# Antibody design against cysteine dioxygenase

The target was cysteine dioxygenase from Streptomyces massasporeus.

Target sequence: MAPPQEHPGTVAEFVGLARSLAADRSQWEHLVRYDAAGRWYHRLRAGPGYEVWLLTWVPGQGSGLHNHGRSSGVLTVLAGTLTERTDVGRRVLRPGAQRVFAPGSVHQIDNDTLQPAVSLHVYHPALTPMPTHPAAHGEAHTQPGPVTA

Starting Fv, numbered sequentially along the heavy (H:) and light (L:) chains: VH: DVQLQESGPSLVKPSQTLSLTCSVTGDSITSDSWSWIRKFPGNRLEYMGYVDFEGDTYYNPSLKSRISITRDTSKNQYYLDLNSVTTEDTATYYCANDDHGYWGQGTLVTVSA VL: DIVLTQSPATLSVTPGNSVSLSCRASQSISLILHWYQQKSHESPRLLIKAADILESGIPSRFSGSGSGTDFTLSINSVETEDFGMYFCQQSFSYPYTFGGGTKLEIK

The predicted pose of the binder on its target:
């Protein structure tokens, strides 16, 4: 008899994982950093067929307009406020808000507020490797590295 | 457009409670965090605290035992109560939206015997 | 609490000249510093958010720069309506704090 599954394998399970991590601030809050040159990101977990990323957004930072290729995603706001923009409008995302996105969906995430924001992202399957790092040079880093949905 | 307007007494006696109302139009108070800020004579500004979109509060530790911020979502209003005031509490009091930097016009409250 | 120190306290300028106002934080606050203008008997008016982003409706002669602990507000070719008080404010951590202000006045 195979052992019980110990990791999420469905979108609903990924939503549950994200909600559980969000509710336990001891899992992520001490890791939070901010980067003036671009969004800060940290891979919190890598599991079979999925990754969990922690992102921060200084006011004025954003993802740029993008899609996620073949990955599905779960975005959860942990602190502060983010705005999602699509071709049909905008949506304000408060702490605790969750968004599930389909492969190929197109959107843009921005911090339009005066406070920093923190978000948790689950990707399934895992994204291609992130090419970016917090940069000291003056170029904007709006790449959708670990993208926000 | 979001607008904030303070209202309340302009004169309060020492040891009494200063009570102010902020009326918000153009947005629901359940959509943002809403704060009280005061400006003392001499232009020093002090952040007093907030009530957030869920009704949770933060109070500046300098005021913790004396301050209460509450809200009434049905009236789209939030309130400041500052207990046991002294002449040191004389200031212009502003309500503000923390997320976008909108402020009310301010109301001068004088604490005097 | 994060202390914001503004300098100079007063800045006298002839209209048409350019000025820079300084705000220094007691610890790094990344880009999370905002600039407000306040004229007599008015509420504060947001000018610059996140160190260098010009708020909608603010004239382009205003600009901001800096990160970490050192921040600057610049006014290119000061106009008569620019005289008044200028405050920096951080929203990096609670309690949010304000600088002591710089008064910009006619020379």
């Amino acid at each position: 008899m195979a052992p019980p599954q110990e990791h999420p394998g469905t979108v609903a399970e990924f939503v549950g994982l994200a909600r559980s991590l969000a509710a336990d601030r001891s899992q992520w809050e001490h890791l939070v950093r901010y980067d003036a040159a671009g969004r800060w990101y940290h891979r919190l977990r890598a599991g079979p067929g999925y990754e969990v990323w922690l992102l921060t957004w200084v006011p004025g930072q954003g993802s740029g307009l993008h899609n996620h290729g073949r990955s599905s995603g779960v975005l959860t706001v942990l602190a502060g406020t983010l705005t999602e923009r699509t071709d049909v409008g905008r949506r304000v995302l408060r702490p605790g808000a969750q968004r599930v996105f389909a492969p190929g969906s197109v959107h843009q995430i921005d911090n339009d507020t005066l406070q920093p924001a923190v978000s948790l992202h689950v990707y399934h399957p895992a994204l291609t490797p992130m090419p970016t790092h917090p940069a000291a040079h003056g170029e904007a880093h709006t790449q959708p590295g670990p993208v926000t949905a | 457009d979001v607008q904030l307007q303070e209202s309340g007494p302009s004169l309060v006696k020492p040891s009494q409670t200063l009570s102010l109302t902020c009326s918000v139009t153009g947005d629901s108070i359940t959509s943002d965090s809403w704060s009280w800020i005061r400006k003392f004579p001499g232009n020093r500004l002090e952040y007093m605290g907030y009530v957030d979109f869920e009704g949770d509060t933060y109070y500046n530790p300098s005021l913790k035992s004396r301050i209460s911020i509450t809200r009434d979502t049905s009236k789209n209003q939030y309130y400041l109560d500052l207990n046991s005031v002294t002449t040191e509490d004389t200031a212009t009091y502003y309500c503000a939206n923390d997320d976008h930097g909108y402020w009310g016009q301010g109301t001068l409250v004088t604490v005097s015997a | 609490d994060i202390v914001l120190t503004q300098s100079p306290a007063t800045l006298s300028v002839t209209p048409g000249n350019s000025v820079s106002l300084s705000c220094r934080a007691s610890q790094s606050i990344s880009l999370i510093l905002h600039w407000y203008q306040q004229k007599s008997h008015e509420s504060p008016r947001l000018l610059i958010k996140a160190a260098d982003i010009l708020e909608s409706g603010i004239p382009s002669r205003f600009s901001g720069s800096g990160s970490g602990t050192d921040f600057t507000l610049s006014i290119n070719s000061v106009e008569t309506e620019d005289f008044g008080m200028y405050f920096c404010q951080q929203s990096f951590s609670y309690p949010y704090t304000f600088g002591g202000g710089t008064k910009l006045e006619i020379k």

Nothing here was measured: all structures and binding effects are computational predictions.

## Heavy-chain loops near target Arg94 and Gln115

Round 1 combined H:Phe53→Ile + H:Asp98→Thr + H:Gly101→Phe. The phenylalanine lay against target Arg94 and Pro95, the aspartate's backbone hydrogen-bonded to Gln115, and the glycine grazed Leu114. The variant was predicted to bind far less tightly than the starting design, which remained the baseline. It could not be placed reliably on the target, so no contacts explained the loss.

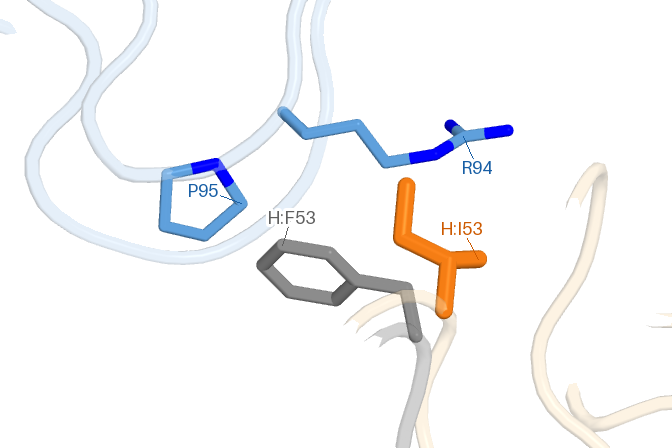
H:Phe53→Ile is overlaid on the baseline pose beside target Arg94 and Pro95, with the old side chain gray, the new one orange and target residues blue. In every panel, a dashed line is a polar contact in that particular model; the text counts only contacts that most of the models share.

## CDR-L1 and residues away from the contact surface

Round 2 made L:Leu31→Thr in CDR-L1, where leucine rested against target Ala36 and Val58. Under this substitution, predicted binding was better, and the variant became the baseline. Threonine kept Ala36 but gave up Val58. A smaller, more polar residue may suit this edge of the site, although the contacts alone did not explain the gain.

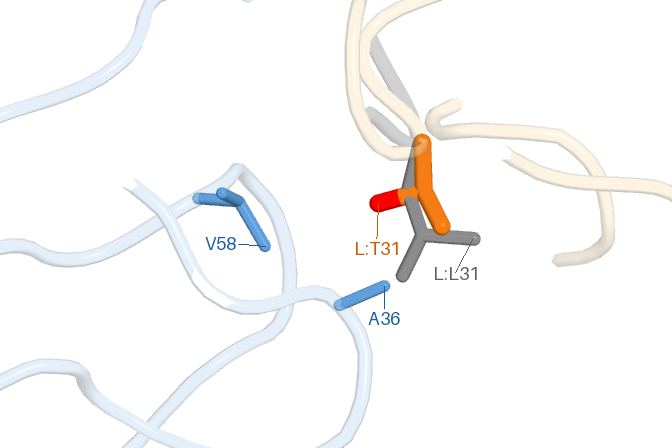
L:Leu31→Thr is shown with target Ala36 and Val58.

Round 3 introduced H:Trp34→Tyr + L:Asp52→Ser + L:Glu55→Met, at positions with no lasting target contact. Together they were a predicted improvement and were carried forward. The new residues also stayed clear of the target, but framework residue L:Lys49 gained a hydrogen bond to the backbone of target Asp112. Removing nearby negative charges from CDR-L2 may have freed that lysine, though no substitution was tested alone.

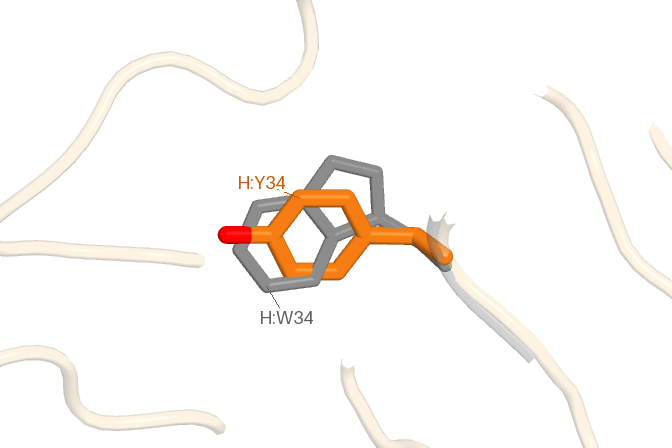
H:Trp34→Tyr is shown, with no target residue close enough to draw.

## CDR-H3 and its neighbors around target Leu114

Round 4 tested H:Asp99→Asn. The aspartate formed a salt bridge with target Arg94, lay against Thr113 and shared a backbone-to-backbone hydrogen bond with Leu114. The variant was expected to bind about as well as the baseline, which was retained. Asparagine lost the salt bridge and kept the rest, suggesting that the charge contributed little overall.

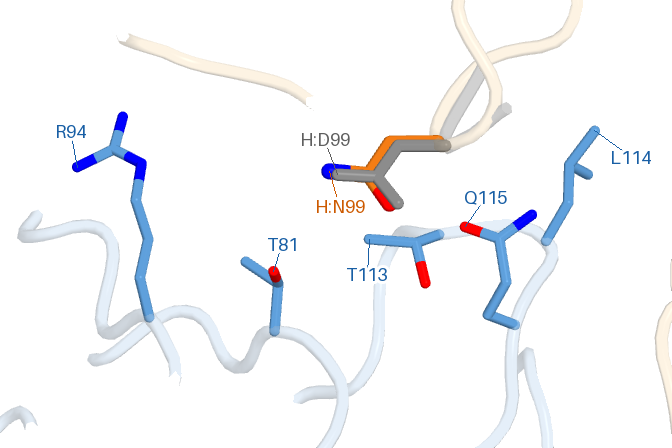
H:Asp99→Asn is shown among target Thr81, Arg94, Thr113, Leu114 and Gln115.

Round 5 made H:His100→Phe, replacing a residue that only brushed target Asp112, Thr113 and Leu114. Under this substitution, computed binding was far worse, and no dependable pose emerged. Histidine's polar ring may help organize CDR-H3 in a way that phenylalanine cannot, but no contacts were available to confirm this.

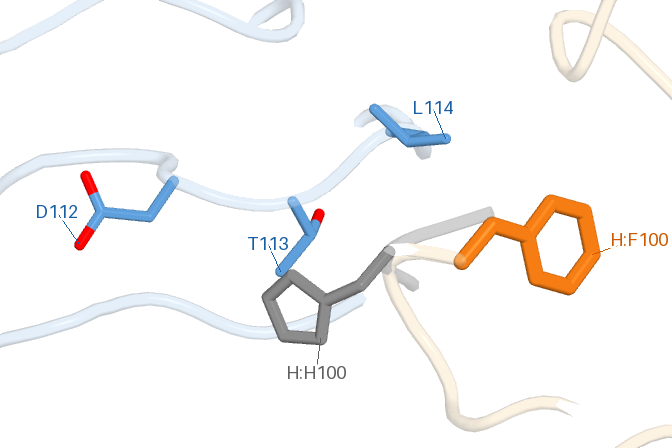
H:His100→Phe is shown beside target Asp112, Thr113 and Leu114.

Round 6 combined H:Ser33→Asp + H:Asp99→Asn + L:Phe92→Leu. The serine had no persistent target contact, the aspartate still met target Arg94, Thr113 and Leu114, and the phenylalanine lay against Tyr34. The set was a predicted improvement and became the baseline. H:Asp33 made no lasting contact, L:Leu92 still reached Tyr34, and H:Asn99 lost the salt bridge but now hydrogen-bonded to Gln115. Because asparagine alone had been neutral, the gain probably depended on one or both accompanying substitutions.

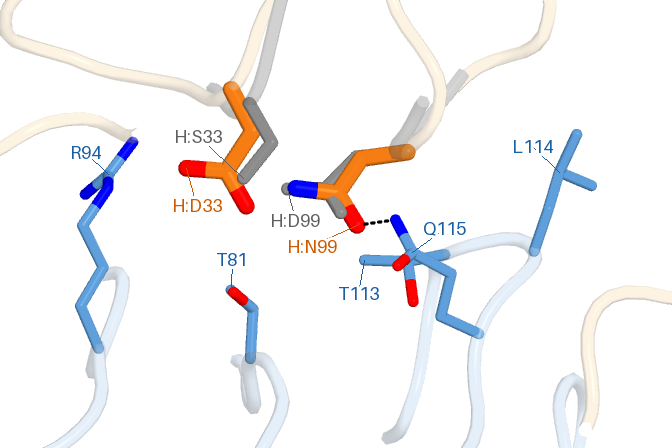
H:Asp99→Asn and H:Ser33→Asp are shown with target Thr81, Arg94, Thr113, Leu114 and Gln115.

## CDR-H3 and the patch at target Val58

Round 7 tried H:His100→Thr + H:Gly101→Tyr + L:Ile32→Leu. The heavy-chain pair lightly touched the target's Asp112–Leu114 stretch, while the isoleucine nestled against Tyr34, Val58, Pro59 and Pro116. The variant was predicted to bind far less tightly than the baseline and had no trustworthy pose. Distortion of CDR-H3 and a poorer hydrophobic fit were both plausible, but could not be separated.

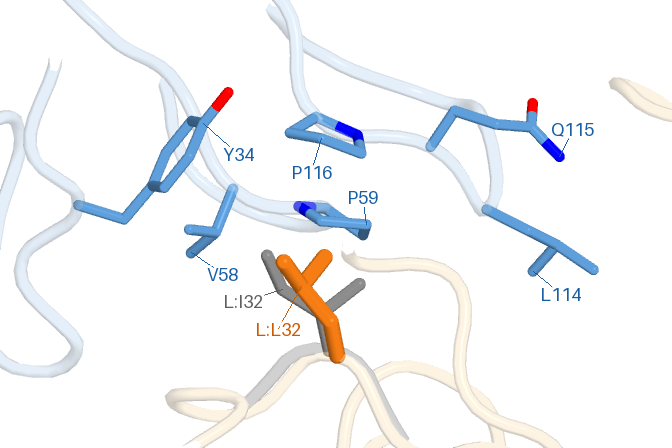
L:Ile32→Leu is shown among target Tyr34, Val58, Pro59, Leu114, Gln115 and Pro116.

Round 8 made H:Phe53→Asn + H:Asp98→Leu + L:Ile32→His. The phenylalanine covered target Arg94 and Pro95, the aspartate now only skimmed Leu114 and Gln115, and the isoleucine occupied the Val58 patch. Under these substitutions, predicted binding was far worse, with the placement again uncertain. Polar groups had replaced nonpolar ones at separate contact sites, a possible cause alongside the change to CDR-H3.

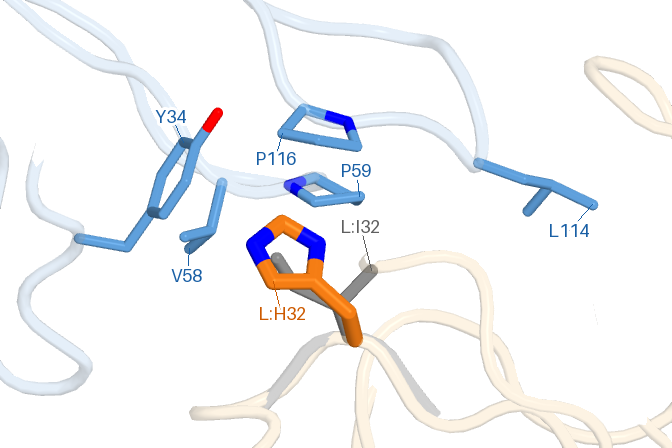
L:Ile32→His is overlaid on the baseline pose near target Tyr34, Val58, Pro59, Leu114 and Pro116.

## CDR-L3 and target Gln115

Round 9 introduced L:Ser91→Pro + L:Tyr94→Asn + L:Tyr96→Asp. The serine hydrogen-bonded to the backbone of target Leu114, and both tyrosines to Gln115, against which L:Tyr96 also rested. This was a predicted setback. Proline made only glancing contact and the shorter residues no longer held Gln115. L:Ser30 gained a hydrogen bond to the backbone of target Ala36, apparently too little to compensate.

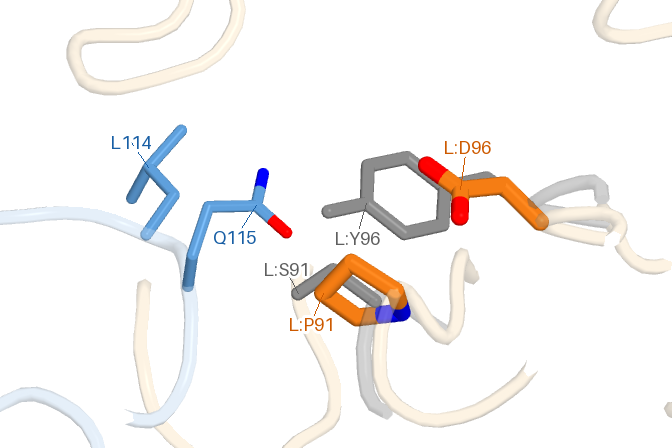
L:Ser91→Pro and L:Tyr96→Asp are shown with target Leu114 and Gln115.

Round 10 combined L:Ile53→Ala + L:Tyr94→Ser + L:Tyr96→Ser. The isoleucine grazed target Pro59 and Gly60, and the tyrosines bonded to Gln115. The variant was expected to bind far less tightly than the baseline. None of the new residues kept a stable target contact. Serine has a hydroxyl, but probably lacked the reach that tyrosine's ring provides.

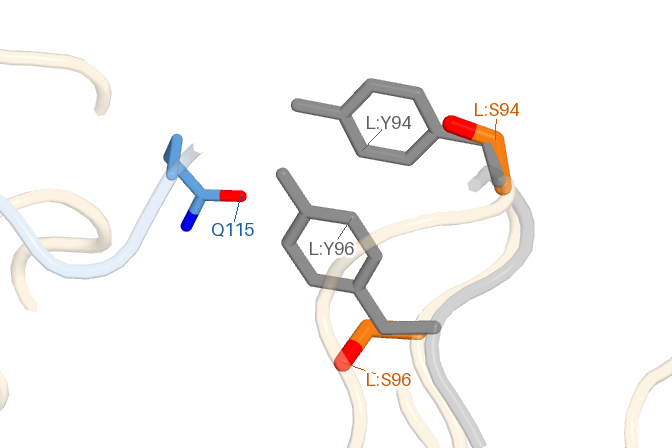
L:Tyr96→Ser and L:Tyr94→Ser are shown with target Gln115.

Round 11 tested H:Ser31→Phe + H:Gly101→Leu + L:Tyr96→Glu. The serine's backbone hydrogen-bonded to target Arg94, the glycine brushed Leu114, and the tyrosine held Gln115. Under this set, modelled binding was far worse. H:Phe31 lost the Arg94 bond, while L:Glu96 bonded to Gln115 without the ring's close fit. H:Leu101 pressed against Leu114, but H:Asn99 lost its backbone bond to that residue, suggesting that added bulk may have displaced CDR-H3.

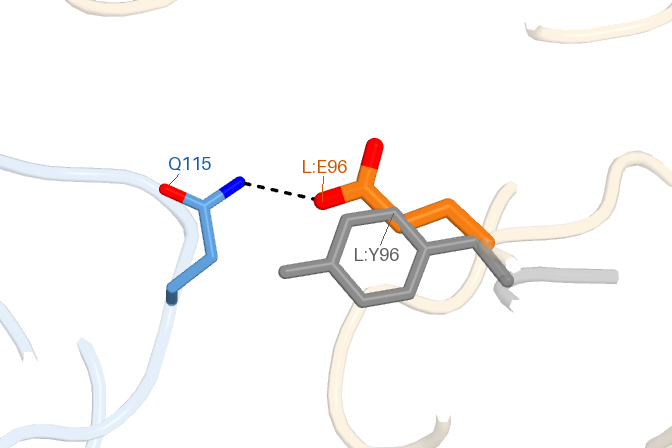
L:Tyr96→Glu is shown with target Gln115.

## Contacts with target Tyr34 and the Thr113–Pro116 loop

Round 12 made L:Ile32→Gln alone, at the position touching target Tyr34, Val58, Pro59 and Pro116. The substitution was a large predicted setback. Glutamine lost Tyr34 and kept the others, placing a flexible, polar side chain against a mostly nonpolar surface. The site probably favors a compact hydrocarbon, and perhaps isoleucine's particular branching, since the leucine and histidine combinations had also fared poorly.

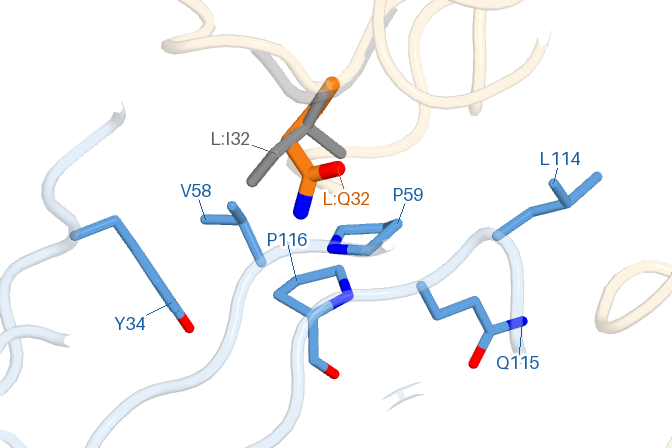
L:Ile32→Gln is shown among target Tyr34, Val58, Pro59, Leu114, Gln115 and Pro116.

Round 13 combined H:Asn99→Ile + L:Ile53→Glu + L:Tyr96→Ile. The asparagine met target Thr113 and Leu114 and, like the tyrosine, hydrogen-bonded to Gln115; the isoleucine skimmed Pro59 and Gly60. The variant was predicted to bind far less tightly than the baseline. H:Ile99 retained the Thr113 contact and Leu114 backbone bond, and L:Glu53 grazed Gly60. Neither new isoleucine could hydrogen-bond to Gln115 through its side chain, a likely contributor to the loss.

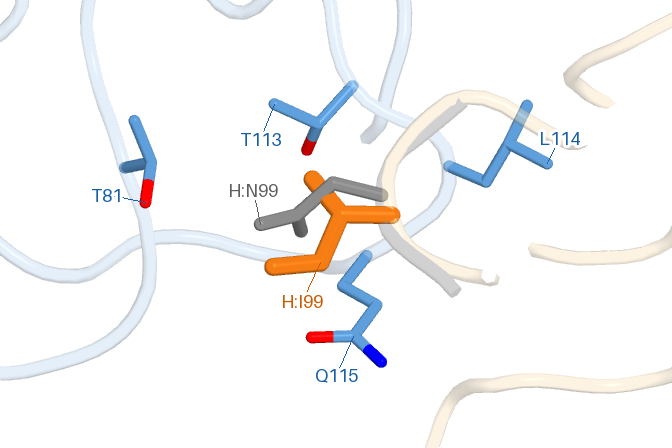
H:Asn99→Ile is shown with target Thr81, Thr113, Leu114 and Gln115.

Round 14 made L:Ser30→Phe + L:His34→Met + L:Leu92→Met. The serine lightly touched target Tyr34, Asp35, Ala36 and Val58, the histidine lay against Leu114 and bonded to its backbone, and the leucine met Tyr34. Under these substitutions, predicted binding was far worse. L:Phe30 and L:Met92 both rested on target Tyr34, while L:Met34 touched Leu114 without the hydrogen bond. Leaving that backbone group without its partner may have outweighed the extra nonpolar contact.

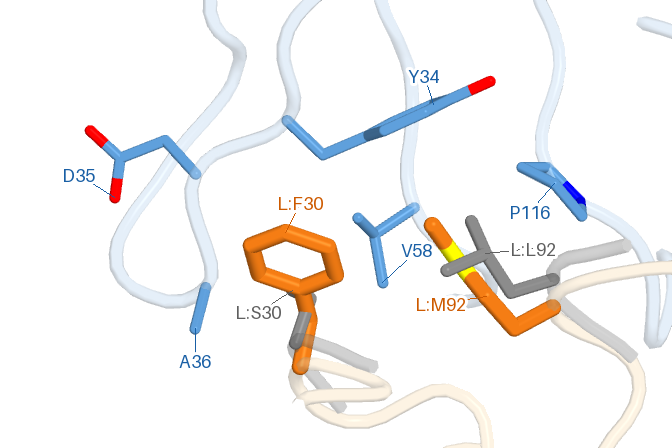
L:Ser30→Phe and L:Leu92→Met are shown with target Tyr34, Asp35, Ala36, Val58 and Pro116.

## CDR-L2 at target Pro59, with the heavy-chain loops

Round 15 introduced H:Phe53→Glu + H:Gly101→Pro + L:Ala50→Glu. These positions had touched target Arg94 and Pro95, Leu114 (lightly), and Pro59, respectively. The combination was a large predicted setback and gave no credible pose. Glutamates might be poorly accommodated against the target's prolines, and the new proline might strain CDR-H3, but the cause remained unresolved.

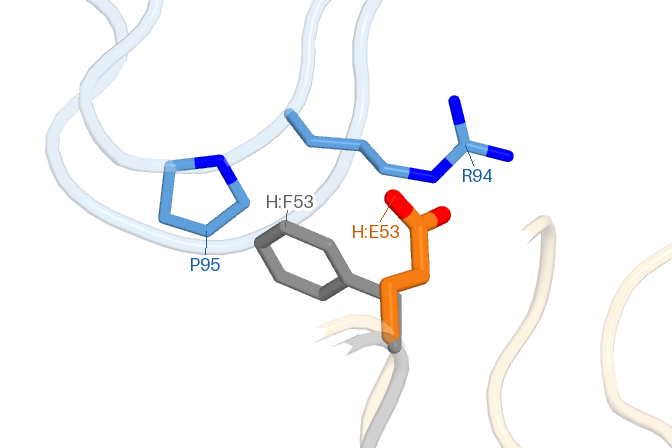
H:Phe53→Glu is overlaid on the baseline pose beside target Arg94 and Pro95.

Round 16 tried H:Asp98→Glu + L:Ala50→Lys + L:Tyr96→Phe. The aspartate brushed target Leu114 and Gln115, the alanine sat against Pro59, and the tyrosine held Gln115. The variant was expected to bind far less tightly than the baseline, and its position was uncertain. Lysine may have crowded Pro59, and phenylalanine lacked tyrosine's hydrogen-bonding hydroxyl, but neither effect was isolated.

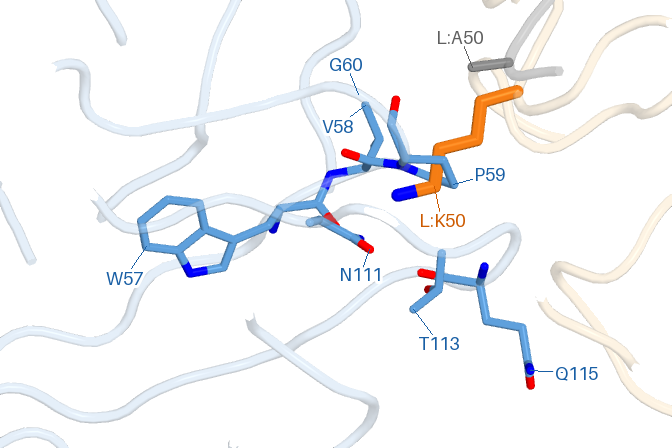
L:Ala50→Lys is overlaid on the baseline pose near target Trp57, Val58, Pro59, Gly60, Asn111, Thr113 and Gln115.

Round 17 combined H:Phe53→Trp + H:Asn99→Tyr + L:Ala50→Gly. The phenylalanine covered target Arg94 and Pro95, the asparagine engaged Thr113, Leu114 and Gln115, and the alanine met Pro59. Under these substitutions, predicted binding was about the same, and the baseline stood. Tryptophan kept Arg94 but lost Pro95, and glycine only grazed Pro59. Tyrosine preserved the Leu114 backbone bond, lay against Thr81, Thr113 and Gln115, and hydrogen-bonded to Thr81 instead of Gln115. Gains and losses may have cancelled.

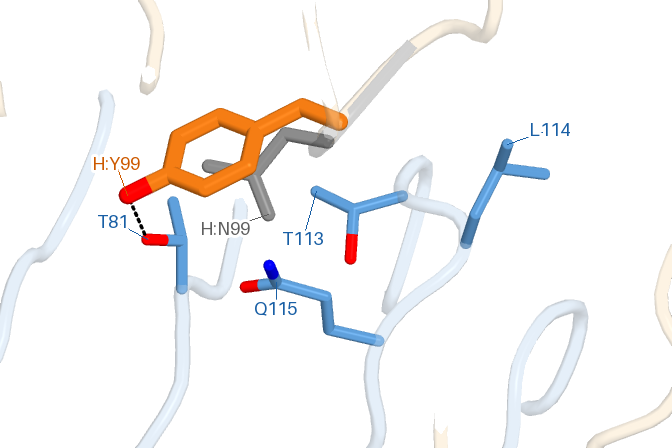
H:Asn99→Tyr is shown with target Thr81, Thr113, Leu114 and Gln115.

## The resulting design and the target's preferences

The best design came from round 6 and carried H:Ser33→Asp + H:Trp34→Tyr + H:Asp99→Asn + L:Leu31→Thr + L:Asp52→Ser + L:Glu55→Met + L:Phe92→Leu. It had a confidently modelled interface and was predicted to bind far better than the start.

Its sequence: VH: DVQLQESGPSLVKPSQTLSLTCSVTGDSITSDDYSWIRKFPGNRLEYMGYVDFEGDTYYNPSLKSRISITRDTSKNQYYLDLNSVTTEDTATYYCANDNHGYWGQGTLVTVSA VL: DIVLTQSPATLSVTPGNSVSLSCRASQSISTILHWYQQKSHESPRLLIKAASILMSGIPSRFSGSGSGTDFTLSINSVETEDFGMYFCQQSLSYPYTFGGGTKLEIK

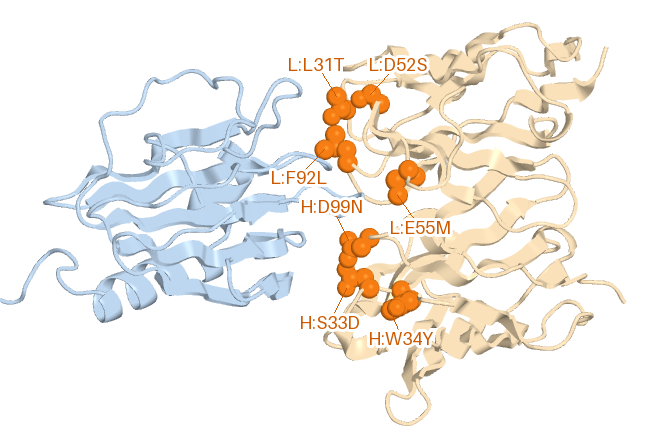
The whole final complex is shown with the target pale blue, the binder pale orange and side chains that differ from the start as orange spheres.

The predictions favor a binder that surrounds target Leu114 and Gln115 with well-placed hydrogen-bond partners. L:His34, L:Ser91 and the backbone of H:Asn99 bonded to the Leu114 backbone, while L:Leu46 and L:Lys49 flanked that residue and the lysine also reached Asp112. Gln115 appeared to want long-reaching polar partners at L:Tyr94 and L:Tyr96. Position H:99 was more permissive, accommodating aspartate, asparagine or, in combination, tyrosine.

Around target Tyr34, Val58 and Pro59, the predictions favor nonpolar L:Ile32, a small residue at L:50 and leucine as a workable choice at L:92, with L:Thr31 beside Ala36. At target Arg94, they favor an aromatic ring at H:53 and an intact backbone bond from H:Ser31.

The clearest substitutions to avoid were L:Ile32→Gln and H:His100→Phe, each harmful alone in the predictions. Every variant altering H:Asp98, H:Gly101 or L:Tyr96, or placing a charge at L:50, also fared worse, though always alongside other changes. The predictions therefore favor preserving the central hydrogen bonds and the lightly contacting CDR-H3 residues, while exploring the edges of the site.